# Design review: a minibinder for a GIY-YIG nuclease family protein

The target is a GIY-YIG nuclease family protein from Idiomarina sp. 29L.

Target sequence: MSWFVYILKCSDNTYYTGVTKDLKRRVEEHNGDDKKAAKYTKSRRPVCLFWSEPHESRSSACQREAAIKRMRRTEKVELASGV

Starting binder: MRELGKRKVEIAEKMIEFLKKRVPEIYDPEFDRGLELAREYVKRGVSPLDERFIEAADFVQNRYKFPEEIEENPEYVKLEEEFAKVNKEILKRQ

A model of the two together, with the target as the first chain:
Amino acid sequence: MSWFVYILKCSDNTYYTGVTKDLKRRVEEHNGDDKKAAKYTKSRRPVCLFWSEPHESRSSACQREAAIKRMRRTEKVELASGV
Amino acid sequence: MRELGKRKVEIAEKMIEFLKKRVPEIYDPEFDRGLELAREYVKRGVSPLDERFIEAADFVQNRYKFPEEIEENPEYVKLEEEFAKVNKEILKRQ
Repeated sequence: MSWFVYILKCSDNTYYTGVTKDLKRRVEEHNGDDKKAAKYTKSRRPVCLFWSEPHESRSSACQREAAIKRMRRTEKVELASGV
Repeated sequence: MRELGKRKVEIAEKMIEFLKKRVPEIYDPEFDRGLELAREYVKRGVSPLDERFIEAADFVQNRYKFPEEIEENPEYVKLEEEFAKVNKEILKRQ
């Protein structure tokens, strides 16, 4: 089963990075489920999917998530742009 | 607009102080460098819409994954809510 690393763009012009098995469900949770949403995104709703990347394992996705969190804003924008 | 930039930096300072106190093991000297740059931008009148200001002031939030007990801590959550509110106000005045 595929895992996804994803970036959300938040309404306060910040970015949130996470991992999930189901992108549509997770975005819906961030926007509408107060128990399952991250505290960060609840304060910054609505949020939208900015970028995602499939991975074959949770370990691979989590490693990529950590790397993306260390990127500068401009690097995250460049990643999502695809060049 | 300068007042909002100053307020944003004040909240960032409180976040860094919270992290230093509660989870010193994840503290990074770059937190202080980002804060110093953001303060200088306020002093120089650089807009909080400027990407350099944003990168400096949002350094902690944009660059690190924190332990769940910090992300769930009511004191820290309140600071994040205040930070988000200031960001939204800055965007609203653009």

All structures and outcomes here are computed predictions, and none has been tested experimentally.

## 1. D58N/Q61H/E72K/A84R

With D58N/Q61H/E72K/A84R, the binder is predicted to hold the target far less firmly, so the starting design remains the template. No reliable pose emerges. In the template, E72 forms a salt bridge with target K39 and A84 rests against target R44. Positive charges at both positions probably introduce repulsion, though neither substitution is tested alone.

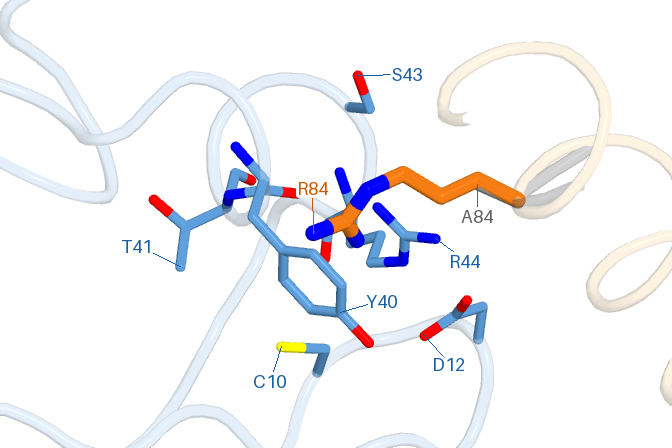
A84R overlaid on the template's pose near target Y40, S43 and R44, with the old side chain gray, the new one orange and target residues blue. Only one of the repeated predictions is pictured each time, with dashes for its possible hydrogen bonds; some don't hold up in repeat predictions, and the text doesn't count them.

## 2. E55M/N62A/E72L/A84R

Predicted binding after E55M/N62A/E72L/A84R is greatly reduced, and the variant has no dependable placement. In the template, E55 lies against target R72 and hydrogen-bonds to the backbone of target R73, while the N62 backbone bonds to target K76. Removing two acids and adding an arginine plausibly suits this basic surface poorly.

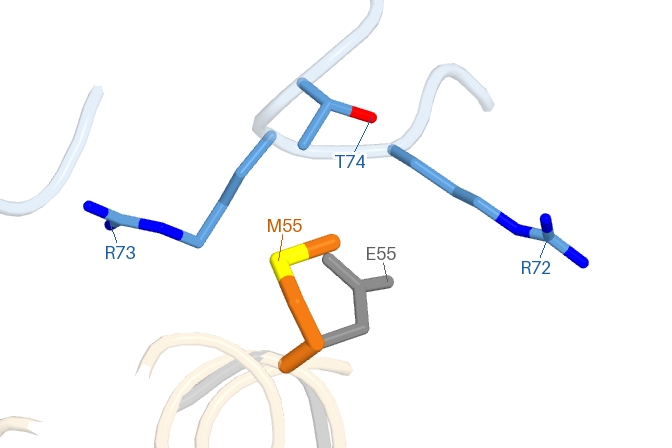
E55M overlaid on the template's pose beside target R72, R73 and T74.

## 3. F66L/K88H

Predicted affinity goes up with F66L/K88H, which becomes the template. On helix 5, K88 touches target D12 and R44 and bonds to the backbone of target S43. H88 instead hydrogen-bonds to target S11 and sits against target S11 and D12. A mostly neutral ring may fit here better than lysine, but the loop substitution F66L could also contribute, despite making no lasting contact.

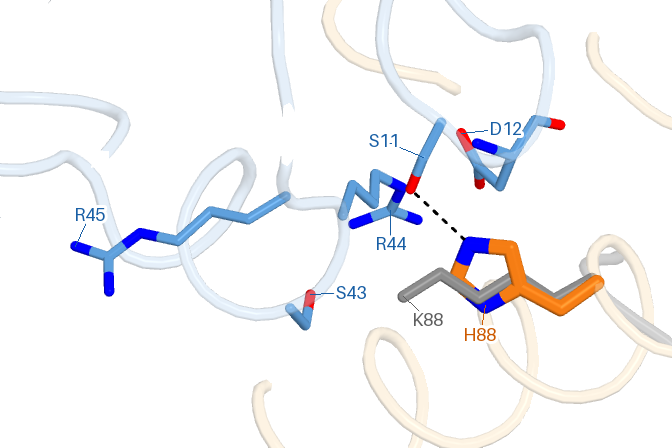
K88H with target S11, D12, S43 and R44.

## 4. E55Q/D58H/V77M/E80D

As a variant of the template, E55Q/D58H/V77M/E80D is a weaker predicted binder and is set aside. Q55 gains a bond to the backbone of target R73, H58 meets target T14, and M77 meets target K39. However, the shorter D80 keeps its salt bridge to target R44 without reaching target Y40, and E72 loses its bridge to target K39. These losses, with the reduced negative charge, may outweigh the gains.

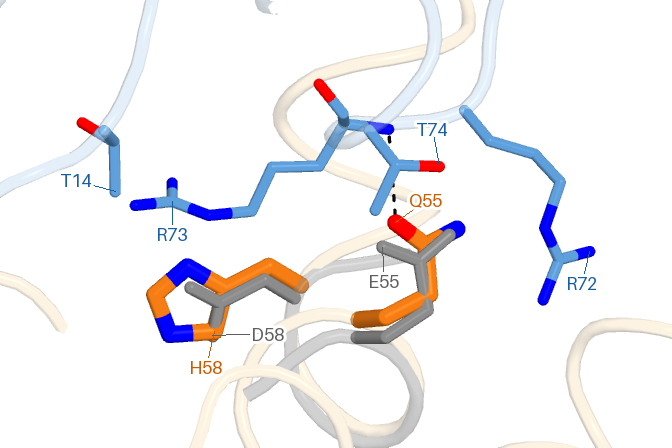
E55Q and D58H with target T14, R72 and R73.

## 5. E55D/Q61M/N62D/H88K

With E55D/Q61M/N62D/H88K, the modelled hold on the target is much looser. D55 gains a salt bridge to target R72, and D62 to target K69 and K76. Meanwhile, M61 cannot make Q61's hydrogen bond to target Y40, and K88 gives up target S11. New ion pairs may not repay the cost of stripping water from their charges, but the contacts do not clearly explain so large a drop.

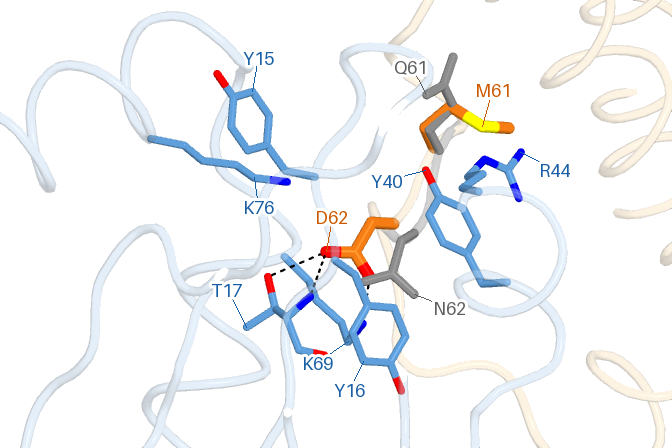
N62D and Q61M with target Y16, T17, Y40, K69 and K76.

## 6. E55L/N62D/A84L/N87D

Computed binding after E55L/N62D/A84L/N87D falls sharply, with no trustworthy pose. The template's N87 hydrogen-bonds to target D12, so aspartate there would set acid against acid. Leucine may also crowd target R44 at position 84, and it removes a complementary charge near target R72 at position 55.

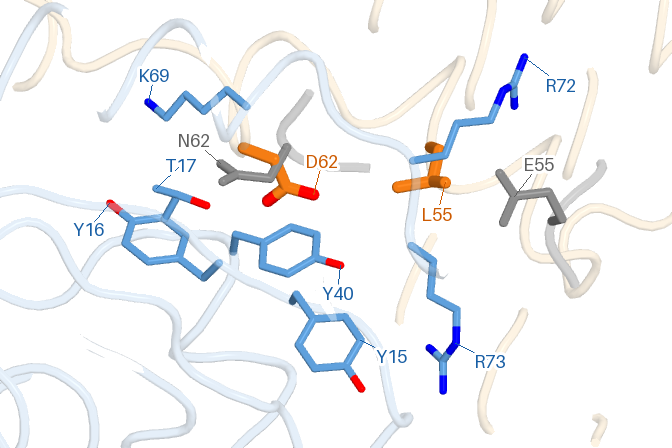
N62D and E55L with target T17, Y40, K69 and R72.

## 7. K65Y/E80R

Expected affinity is far down for K65Y/E80R, and no convincing complex forms. In the template, loop residue K65 only grazes target K69, whereas E80 leans on target Y40 and pairs with target R44. Reversing that charge is the likelier cause, although the bulky tyrosine may share the blame.

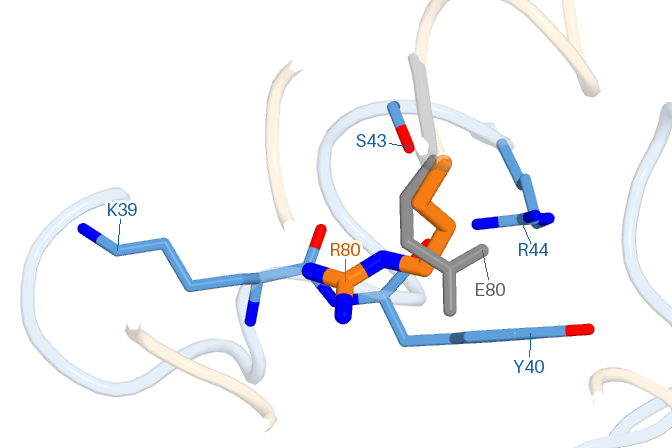
E80R overlaid on the template's pose near target K39, Y40 and R44.

## 8. N62S/I70G/A84V/H88R

Relative to the template, N62S/I70G/A84V/H88R is predicted to be a much weaker binder. N62, on helix 3, nestles against target Y16 and Y40 and hydrogen-bonds to target K69 and the backbone of target T17. S62 offers only a backbone bond to target K76. V84 still touches target R44 and R88 still bonds to target S11, so suspicion falls partly on the smaller serine and on G70, which could loosen helix 4.

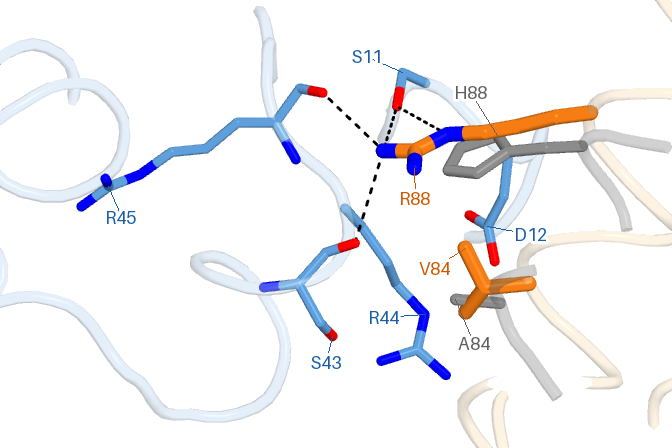
H88R and A84V with target S11, D12, S43, R44 and R45.

## 9. A12L/D28E/Q61M/E80S

With A12L/D28E/Q61M/E80S, the binder is predicted to hold the target more firmly, and this becomes the template. E28 reaches from a loop to form a salt bridge with target R70, which the shorter D28 does not. S80 trades contact with target Y40 and a bridge to target R44 for side-chain and backbone hydrogen bonds to that arginine. M61 stays against target Y40 without a hydrogen bond, and L12 makes no steady contact. The added reach of E28 is a plausible explanation, though it is not isolated.

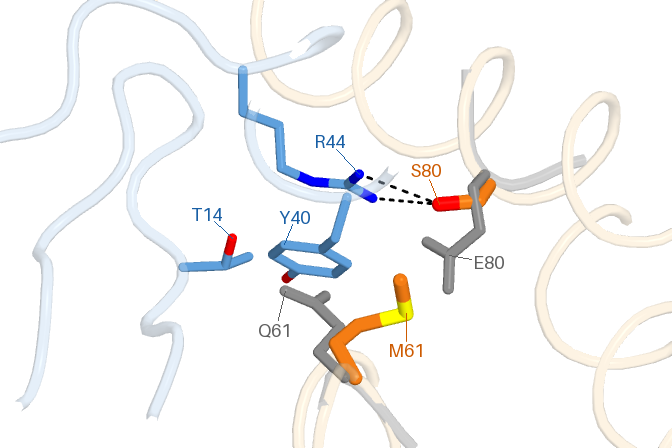
Q61M and E80S with target T14, Y40 and R44.

## 10. G34A/E55D

Predicted binding after G34A/E55D is essentially unchanged, and the template stays. D55 keeps the salt bridge to target R72 but loses glutamate's packing against it, while D58 gains a bridge to target R73. These effects may cancel. Position 34, on helix 2, stays off the interface.

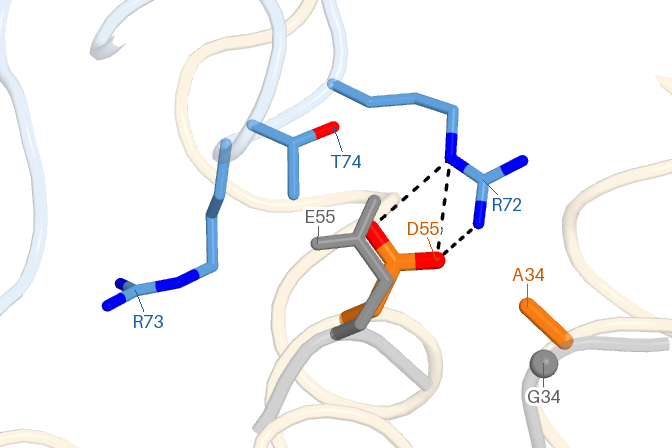
E55D and G34A with target R72, R73 and T74.

## 11. R39K/E55D

Modelled affinity goes down with R39K/E55D. Neither side chain at binder position 39 engages the target, and D55 again pairs with target R72 without lying against it. That loss may matter, even though F59 now touches target R72 and N62 bonds to the backbone of target T17.

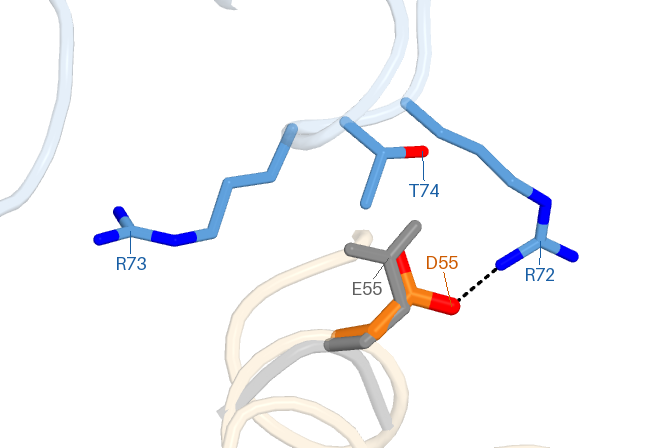
E55D beside target R72, R73 and T74.

## 12. E51K/M61Q/Y64W/H88L

As a variant of the template, E51K/M61Q/Y64W/H88L is a far weaker predicted binder. K51 loses the salt bridge to target R73, and neighbouring I54 also parts from that arginine, consistent with charge repulsion. W64 only brushes target R70, where Y64 sits closely, and L88 cannot hydrogen-bond to target S11. Q61 keeps contact with target Y40.

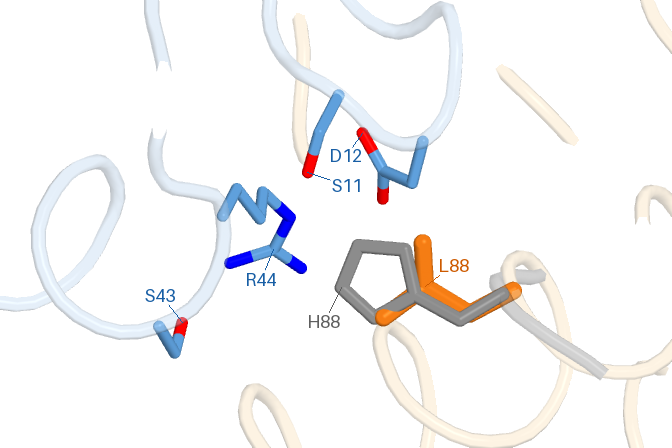
H88L with target S11, D12, S43 and R44.

## 13. E28Q/F83P/H88N/L91H

With E28Q/F83P/H88N/L91H, the binder is expected to grip far less firmly, and its pose is unresolved. Proline probably distorts helix 5, which presents H88 and L91 to target S11, D12 and N13. Q28 also lacks the charge that pairs with target R70.

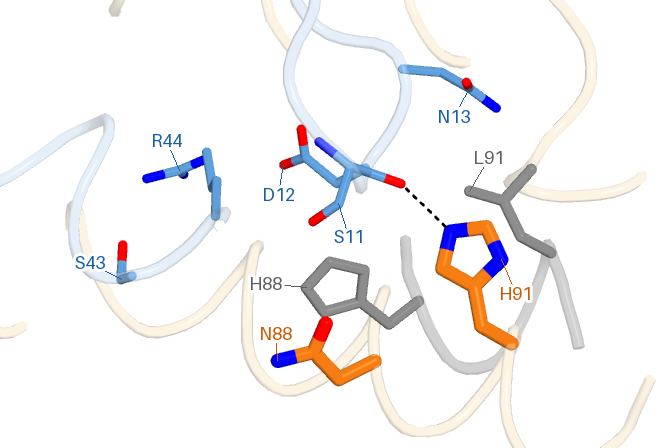
H88N and L91H with target S11, D12 and N13.

## 14. R33K/E55D

Computed binding after R33K/E55D is reduced. Position 33, on helix 2, has no steady contact either way, and D55 once more keeps only the salt bridge to target R72. The recurring pattern suggests that glutamate's extra length is useful, with the cost of shortening it depending on the accompanying substitutions.

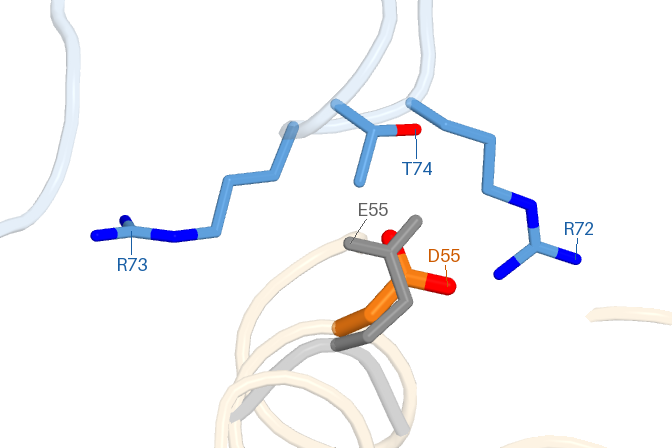
E55D with target R72, R73 and T74.

## 15. G34A/R39K/F59V/V77I

Predicted affinity rises with G34A/R39K/F59V/V77I, making it the template. Only position 77 touches the target, resting on target K39 before and after. Elsewhere, D58 meets target R73, R63 meets target R72, and K65 pairs with target E65. In exchange, M61 leaves target Y40, N62 leaves target Y16, and R63 loses its bond to the backbone of target R70. The benefit may be indirect, perhaps through alanine steadying helix 2 or valine repacking helix 3.

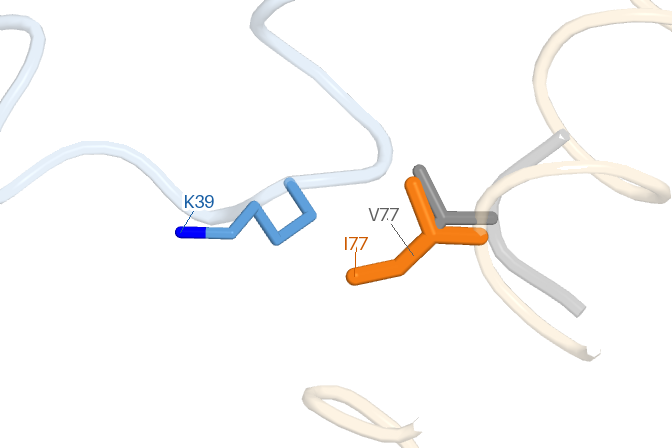
V77I beside target K39.

## 16. N62L/K65R/E81Q/L91R

Against the template, N62L/K65R/E81Q/L91R is modelled as a much weaker binder and is not kept. R65 loses the salt bridge to target E65, and R91 leaves target D12 for target N13 and the backbone of target S11. Positions 62 and 81 remain marginal contacts. The pose shifts, and E28 loses its bridge to target R70 while E55 loses packing on target R73 and its bond to target T74, suggesting disruption well beyond the substituted sites.

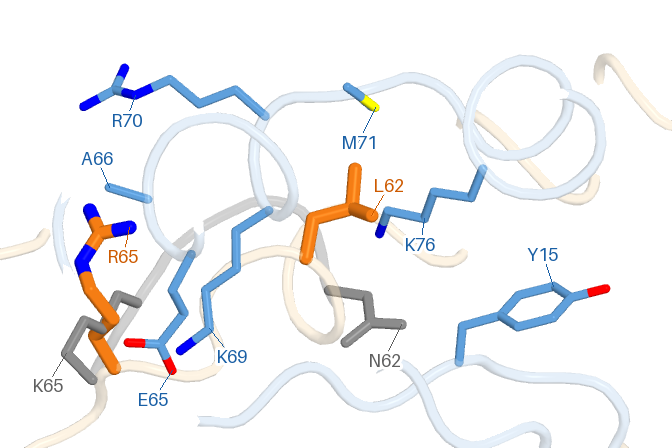
K65R and N62L with target Y15, E65, K69 and R70.

## What the target wants

The best design is variant 15, predicted to bind far better than the start. It carries A12L/D28E/G34A/R39K/F59V/Q61M/F66L/V77I/E80S/K88H.

Final binder: MRELGKRKVEILEKMIEFLKKRVPEIYEPEFDRALELAKEYVKRGVSPLDERFIEAADVVMNRYKLPEEIEENPEYIKLSEEFAKVNHEILKRQ

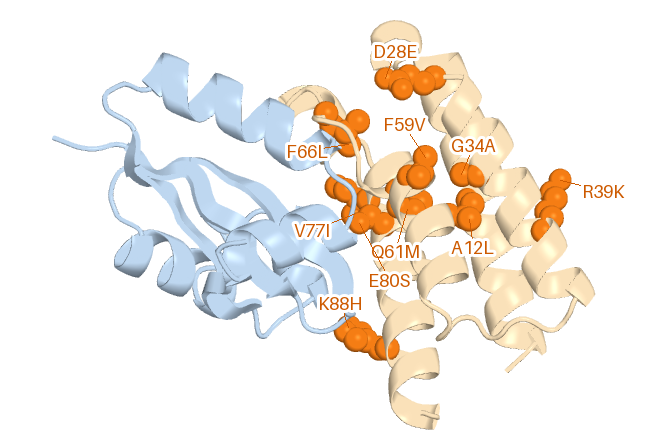
The final complex, with the target pale blue, the binder pale orange and side chains that differ from the start as orange spheres.

The predictions favor glutamates facing the target's basic residues: E28 at target R70, E51 and E55 around target R73, and E72 at target K39. Nonpolar I54 and I77 add packing on target R73 and K39 respectively, while K65 answers target E65. Along helix 5, they favor small side chains, S80 and A84, beside target R44, and neutral hydrogen bonders, N87 and H88, at target D12 and S11, supported by L91.

They disfavor positive charge at binder positions 51, 72 and 80, larger residues at 84, proline within helix 5, and replacement of E55, N62, K65 or H88. N62 appears worth keeping despite its faint final contacts, and extra salt bridges alone do not ensure better predicted binding. Because every variant combines substitutions, each single-position preference remains an inference.